# Designing a nanobody against caffeine dehydrogenase subunit gamma

Our target was caffeine dehydrogenase subunit gamma: MSMHTIHCQINGKPRELNTEGRRTLGDLLRHDVGLTGTHYGCEHGVCGACTILFDGRTTRACLTLAVQADGHAITTVEGLANPDGTLSILQQAFHECHALQCGFCTPGMLATLTELIRDNPDPTEAEIRDALTGNLCRCTGYQSIVDAALLAAKRYREIGMAVSREETK

Our starting nanobody, numbered sequentially along the chain, was: EVQLVESGGGVVQPGGSLRLSCAASGSISSIDAIAWYRQAPGKQRELVALINRSGRIKSADSVKGRFTISRVNAKDTVYLQMNSLRPEDTALYYCYMLDFGGVDGLAYWGQGTLVTVSS

The two are predicted to dock like this:
């Protein structure tokens, strides 16, 4: 087994890491970096629990070799909160819509919906459900997650639109 | 920090054409989504057309075949070519950009440019 030095960004922080050539990115994140929010469900890429953002695109951490992260940027669920510890707009919408059930599927759902909203800030319910086909949820139905995505997208679109309130005085 | 300035609105007769421009104060090459929205009196703001970073386009059904969104990254400018204009296209048109570089990203709205289609 050969050891490799890789240089990547994880949640906006540059990292230099040594890894075996066959180690998965998910194992690197959980065990070497200590970011345990990434979950393994099936380890075959079908359940989506290990979904993260790799250069801003959804990727299955359980199917990605750690050495493939060299020169790239990784975002895990820990990196989807604001630096000051406050919830992101999407995370807050999950909370308000009761989409935060057992927490097992939530990290992958957040990653998938972050990618979706970035590419399409005005998604329909059908587009949201289509995006989530790769993220299985055993704890609840998808309706609360869909509602949270719609609410979050609406909030992203409405930033800066509430400017006229002071006119009435 | 990015400022958006729309231009190109005006009064035009039915069947006419207008080209809207949205100039950004900074680079748009990394912007995740760029869109035009419109708001007619008494109505909610609605999506007209969107182009994402990869160049995929989404347009409202009411404007398909008549309106074309484009981006010219070298000029930091987004355009909306509006052809075959109808009175129902009368609205305030807003440029919108979503820069998802941070946790919540930054949404930028222009002040809007008025399009009036009347005889």
């Amino acid at each position: 087994m050969s050891m490799h030095t890789i240089h990547c960004q994880i949640n906006g922080k540059p990292r230099e890491l040594n890894t075996e050539g066959r180690r998965t990115l998910g194992d690197l994140l959980r065990h070497d970096v200590g970011l345990t929010g990434t979950h393994y469900g099936c380890e075959h890429g079908v359940c989506g629990a290990c979904t993260i953002l790799f250069d801003g695109r959804t990727t299955r951490a359980c199917l990605t070799l750690a050495v493939q992260a060299d020169g790239h940027a990784i975002t895990t669920v820990e990196g989807l909160a604001n630096p000051d510890g406050t919830l992101s707009i999407l995370q807050q919408a999950f909370h308000e819509c009761h989409a935060l059930q057992c927490g097992f599927c939530t990290p992958g759902m957040l990653a998938t919906l972050t990618e979706l909203i970035r590419d399409n800030p005005d998604p329909t319910e059908a587009e949201i459900r289509d995006a989530l086909t790769g993220n299985l949820c055993r704890c609840t139905g998808y309706q609360s997650i869909v509602d949270a995505a719609l609410l979050a997208a609406k909030r992203y679109r409405e930033i800066g639109m509430a400017v006229s309130r002071e006119e009435t005085k | 920090e990015v400022q958006l300035v729309e231009s190109g609105g005006g009064v035009v007769q039915p069947g006419g054409s207008l080209r809207l421009s949205c100039a950004a104060s900074g680079s748009i090459s990394s912007i995740d989504a760029i869109a035009w929205y419109r708001q007619a009196p008494g109505k909610q703001r609605e999506l007209v057309a969107l182009i994402n970073r990869s160049g995929r386009i989404k347009s409202a059904d009411s404007v398909k075949g008549r309106f074309t969104i484009s981006r010219v990254n070298a000029k930091d400018t987004v355009y909306l070519q509006m052809n075959s204009l109808r009175p129902e296209d009368t609205a305030l048109y807003y440029c919108y950009m979503l820069d998802f570089g941070g946790v919540d990203g930054l949404a930028y709205w222009g002040q809007g440019t008025l399009v009036t289609v009347s005889s």

Every structure and every effect on binding here was predicted by a model, not measured.

## Round 1: Leu98 to Lys, Phe100 to Tyr, Ala107 to Gly

For this variant, predicted affinity declined sharply from the starting design. In the binder's CDR3, Phe100 had rested against the target's Arg118 and Tyr156, while Leu98 grazed target Ile117 and Pro121, and Ala107 grazed target Tyr156 and Ile159. The variant could not be placed reliably. A charged lysine may have suited those nonpolar neighbours poorly.

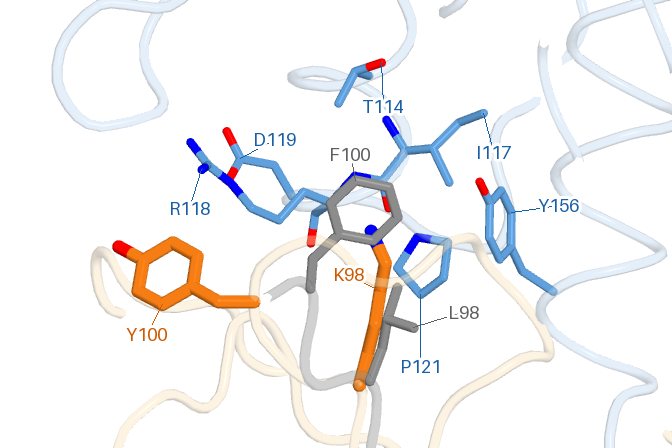
Phe100 to Tyr and Leu98 to Lys on the earlier pose, with old side chains gray, new ones orange, and target residues including Ile117, Arg118 and Tyr156 blue. The close-ups each come from a single predicted structure, whose polar contacts are dashed; only those that persist from model to model count as bonds in the text.

## Round 2: Ala33 to Val, Phe100 to Met, Val103 to Ile

Per the model, binding moved far downward from the working design, still our starting sequence. CDR1's Ala33 had touched target Pro121, and CDR3's Val103 had nestled against target Leu80, Ala81, Asn82 and Ser88. All three substitutions stayed hydrophobic, and without a dependable structure the loss went unexplained.

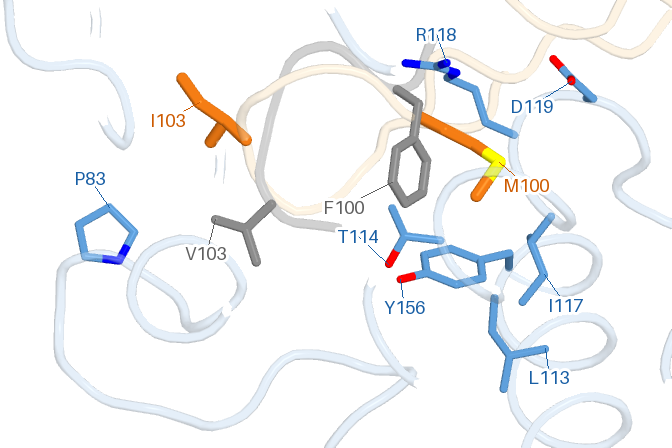
Val103 to Ile and Phe100 to Met on the earlier pose, near target Pro83, Arg118 and Tyr156.

## Round 3: Lys58 to Ser, Val103 to Phe

Against the working design, predicted binding was judged far worse. CDR2's Lys58 had formed a salt bridge with target Glu127 and hydrogen bonds to target Asn120 and the Asp122 backbone. No trustworthy arrangement emerged, but short, neutral serine probably could not replace those links, and phenylalanine may have crowded CDR3.

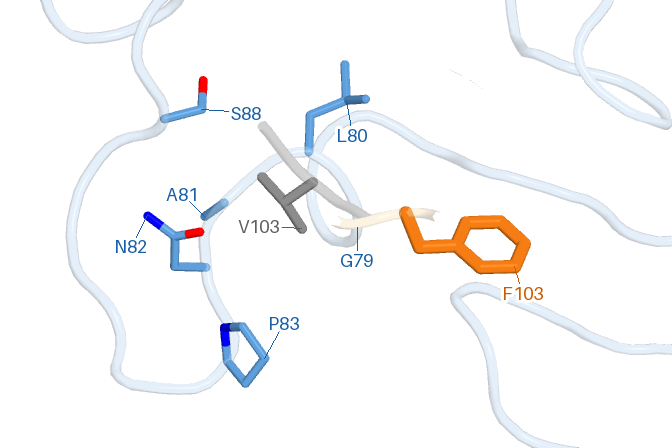
Val103 to Phe on the earlier pose, near target Leu80, Asn82 and Ser88.

## Round 4: Asp99 to Arg, Val103 to Gly

The model flagged this pair as an affinity gain, and it became the working design. Binder position 99 made no lasting target contact before or after. Gly103 only skimmed the loop that valine had leaned on, and framework Trp109 stopped packing against target Arg157. The contacts did not explain the gain; altered charge or loop flexibility might have.

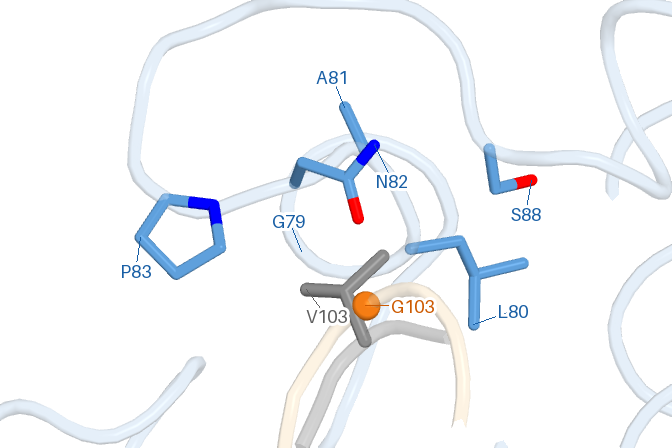
Val103 to Gly beside target Leu80, Ala81 and Asn82.

## Round 5: Leu50 to Ile, Asn52 to Gln, Gly105 to Ala

With these substitutions, the modelled complex seemed more loosely bound. In CDR2, Ile50 met target Pro121 more closely, and Gln52 added a hydrogen bond to the target's Asp119 backbone. CDR3's Ala105 settled against target Tyr156. However, binder Lys58 lost its bond to target Asn120, and binder Leu98 its packing against target Pro121, perhaps outweighing the additions.

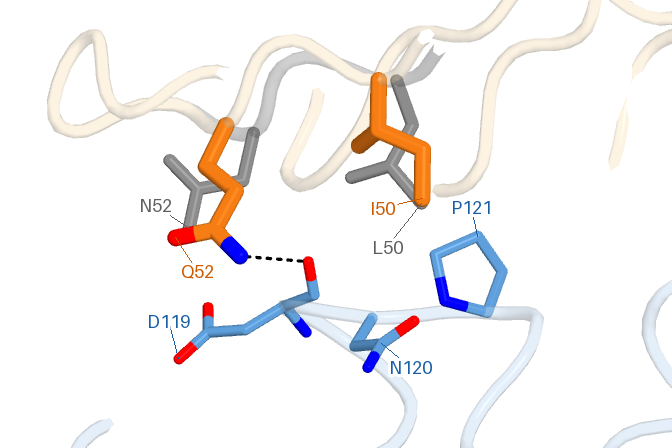
Leu50 to Ile and Asn52 to Gln beside target Asp119, Asn120 and Pro121.

## Round 6: Ser54 to Gln, Tyr96 to Asp, Phe100 to Glu

Here, computed affinity declined steeply. CDR2's Ser54 had only brushed target Arg57, but CDR3's Tyr96 had lain against target Pro121 and Arg157, and its Phe100 against target Ile117, Arg118 and Tyr156. The variant found no convincing fit. Despite the nearby arginines, acids probably could not stand in for aromatic packing.

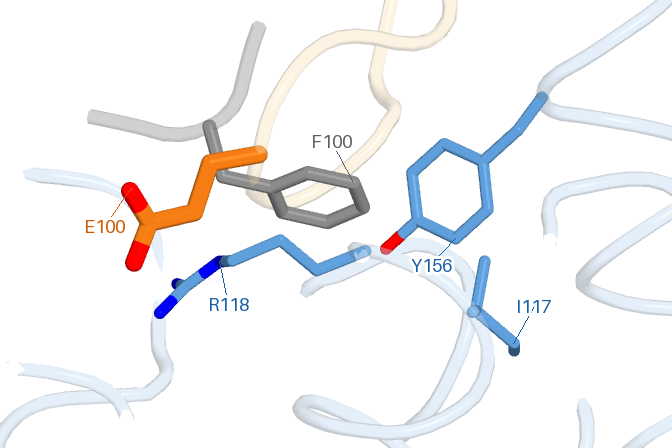
Phe100 to Glu on the earlier pose, beside target Ile117, Arg118 and Tyr156.

## Round 7: Phe100 to Tyr, Gly103 to Tyr, Gly105 to Ile

Predicted binding moved neither clearly up nor down, so the working design stood. Binder Tyr100 kept target Arg118 and turned toward Leu53 and Thr114, while binder Ile105 took over the patch phenylalanine had covered. Binder Tyr103 reached target Pro83, and binder Lys58 lost its bond to target Asn120. Gains and losses apparently cancelled.

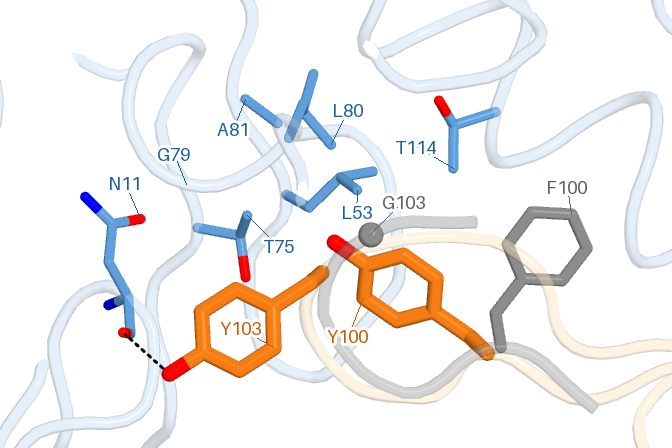
Phe100 to Tyr and Gly103 to Tyr near target Leu53, Leu80 and Thr114.

## Round 8: Ser54 to Arg, Leu98 to Phe, Phe100 to Leu

Compared with the working design, modelled binding was judged better, and all three substitutions were carried forward. Where leucine had packed only against target Pro121, Phe98 also reached Ile117 and Tyr156. Binder Leu100 traded target Ile117 for Thr114. Binder Arg54 formed a salt bridge with target Asp119, despite lying beside the target's positive Arg57. Broader packing or that bridge could have helped, although binder Asp104 let go of target Ile89.

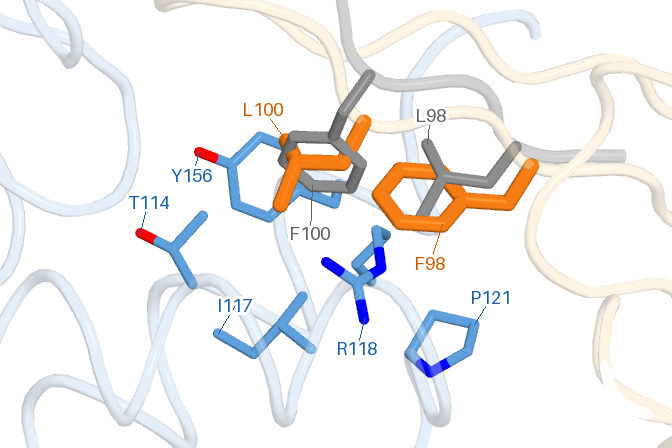
Phe100 to Leu and Leu98 to Phe among target Thr114, Ile117, Pro121 and Tyr156.

## Round 9: Gly103 to Trp, Ala107 to Trp

The prediction flagged a large affinity loss. By now, binder Gly103 shared a backbone hydrogen bond with target Leu80, and binder Ala107 sat against target Ile159. The variant's placement was uncertain, but two bulky rings plausibly overfilled these close approaches.

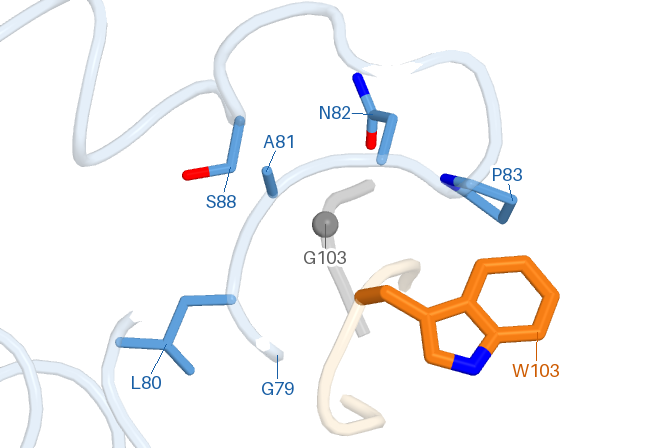
Gly103 to Trp beside target Leu80, Ala81 and Asn82.

## Round 10: Leu100 to Phe, Asp104 to Pro

With this pair, the predicted complex seemed much more loosely bound. Binder Phe100 kept leucine's partners. Binder Asp104, however, had made a backbone hydrogen bond to target Asn82, which proline merely brushed. Proline lacks an amide hydrogen and restricts the backbone, making it the likelier cause, though it was not tested alone.

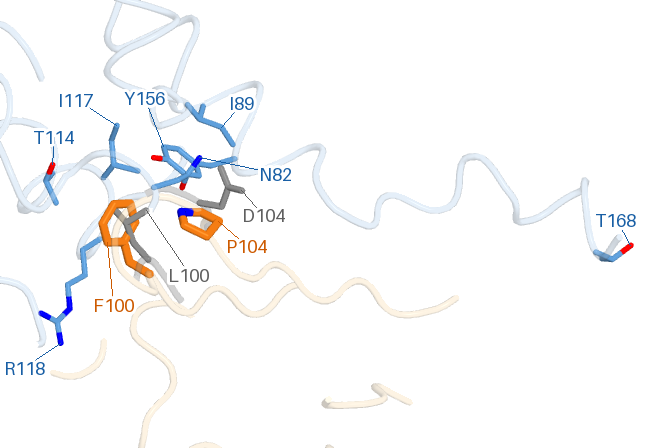
Leu100 to Phe and Asp104 to Pro near target Asn82, Arg118 and Tyr156.

## Round 11: Phe98 to Tyr, Gly105 to Arg

For this variant, expected affinity declined heavily. Binder Tyr98 hydrogen-bonded to the target backbone at Ile117 and Arg118 but gave up packing against Ile117 and Tyr156. Binder Arg105 bonded to target Asn82, while binder Asp104 lost its own bond there. The new polar links perhaps did not repay the lost hydrophobic contact.

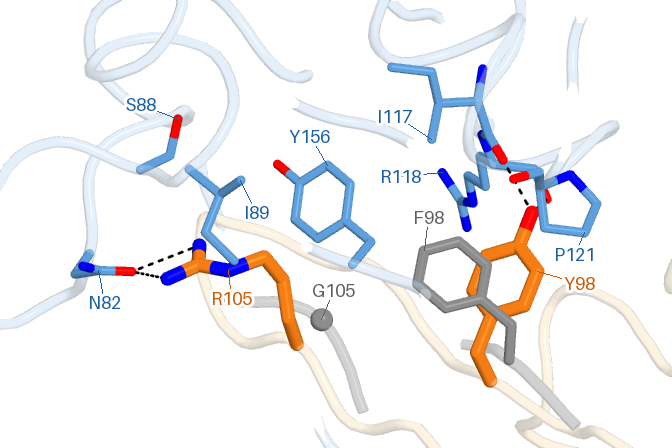
Phe98 to Tyr and Gly105 to Arg near target Asn82, Ile117 and Tyr156.

## Round 12: Asn52 to Thr, Leu100 to Val

According to the model, binding moved sharply downward. Binder position 52 switched from target Asp119 to Pro121, and position 100 from target Thr114 to Ile117. The whole nanobody shifted, breaking framework Tyr37's hydrogen bond to target Asp122 and binder Lys58's salt bridge with target Glu127. Those indirect losses may have mattered most.

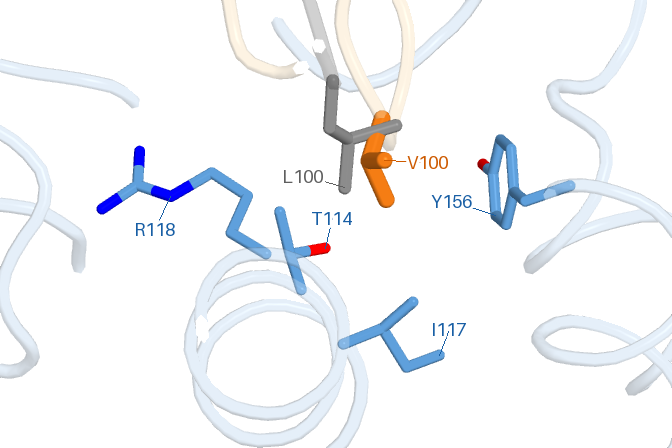
Leu100 to Val beside target Thr114, Ile117, Arg118 and Tyr156.

## Round 13: Asp32 to Arg, Leu50 to Phe, Arg54 to Ser

Set against the working design, computed binding was judged far worse. CDR1's Asp32 had lain against target Arg118; arginine brought positive charge close to both that residue and target Arg57, probably causing repulsion. Binder Ser54 gave up the bridge to target Asp119. Binder Phe50 reached target Asp122, but the nanobody moved and its Tyr37 lost that partner.

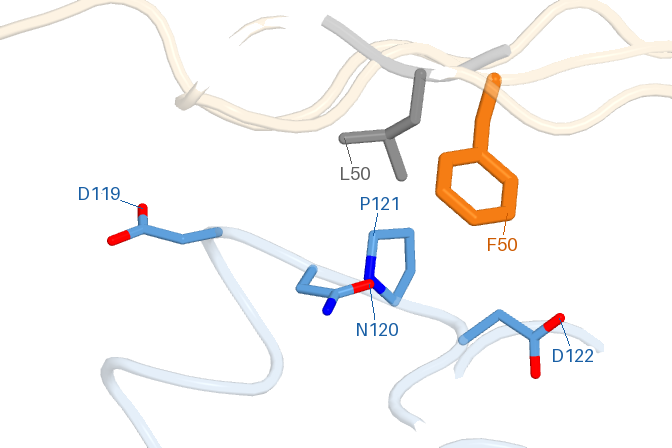
Leu50 to Phe beside target Pro121 and Asp122.

## Round 14: Ala33 to Val, Gly101 to Val, Asp104 to Gln

This trio was flagged as a predicted affinity gain and became the working design. Binder Val33 kept target Pro121 and added Asp119, perhaps filling space that alanine had left, although it had also featured in round 2's loss. Binder Gln104 exchanged the backbone bond to target Asn82 for packing against Pro83, and binder Val101 made no consistent contact. No single substitution could be credited.

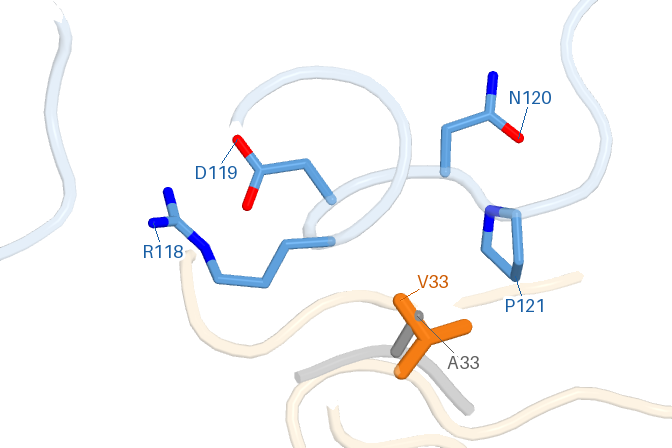
Ala33 to Val beside target Asp119 and Pro121.

## Round 15: Tyr96 to Asp, Gly102 to Thr, Gly105 to Val

With these substitutions, the modelled complex seemed far more loosely bound. Binder Gly102 had lightly touched target Gly79, Leu80 and Thr114, and binder Gly105 target Tyr156 and Ile159. No reliable structure resulted. As in round 6, removing the Tyr96 ring from target Pro121 and Arg157 was a plausible cause, as was a stiffer CDR3.

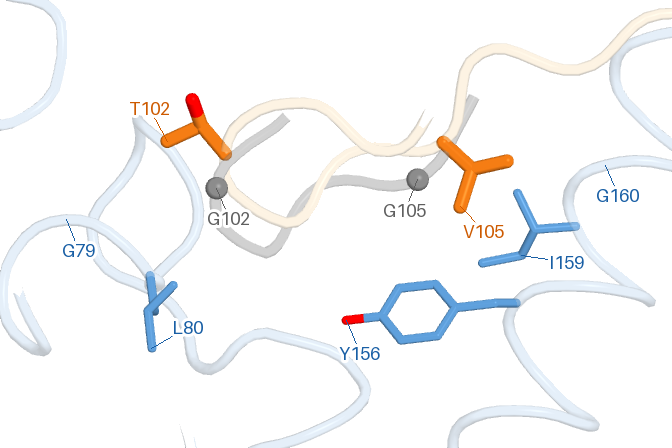
Gly102 to Thr and Gly105 to Val near target Leu80, Tyr156 and Ile159.

## Round 16: Phe98 to Met, Leu100 to Phe, Gln104 to Asp

For this variant, predicted affinity declined greatly. Binder Asp104 gained hydrogen bonds to the target's Asn82, Tyr156 and Ile89 backbone. But binder Met98 kept only target Tyr156, binder Phe100 lost target Thr114, and framework Tyr37 lost its bond to target Asp122. Extra bonds along the loop apparently could not offset a weakened centre.

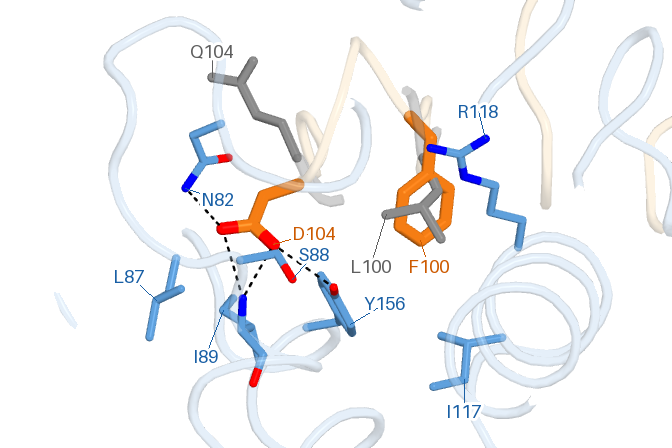
Gln104 to Asp and Leu100 to Phe near target Asn82, Ile89, Arg118 and Tyr156.

## What the predictions favored

The best design came from round 14, with predicted binding far better than at the start: EVQLVESGGGVVQPGGSLRLSCAASGSISSIDVIAWYRQAPGKQRELVALINRRGRIKSADSVKGRFTISRVNAKDTVYLQMNSLRPEDTALYYCYMFRLVGGQGLAYWGQGTLVTVSS

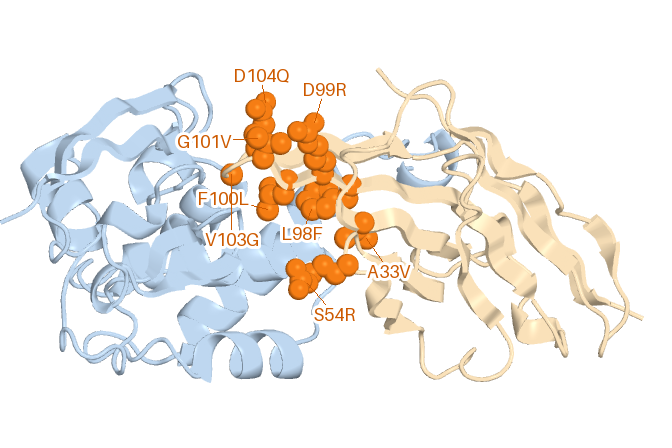
The final complex, with the target pale blue, the binder pale orange, and side chains that differ from the start as orange spheres.

The predictions favored hydrophobic cover over the target's Thr114, Ile117, Arg118, Pro121, Tyr156 and Arg157. The binder supplied it with aromatic rings at 96 and 98, leucine at 100 and a compact valine at 33, while its Ala107 and Trp109 covered target Ile159 through Met161.

Around that centre, they favored polar anchors: binder Tyr37 bonding to target Asp122, binder Lys58 pairing with target Glu127, and an acid at binder position 32 beside target Arg118. Glycines at binder positions 103 and 105 were never bettered, although larger residues were tolerated when CDR3 rearranged its contacts.

The predictions argued against charges at binder positions 96, 98 and 100, arginine at 32, proline at 104, and paired tryptophans at 103 and 107. Because substitutions always came in groups, these preferences remained inferences. Still, added hydrogen bonds repeatedly failed to improve predicted binding when existing packing or anchors were lost.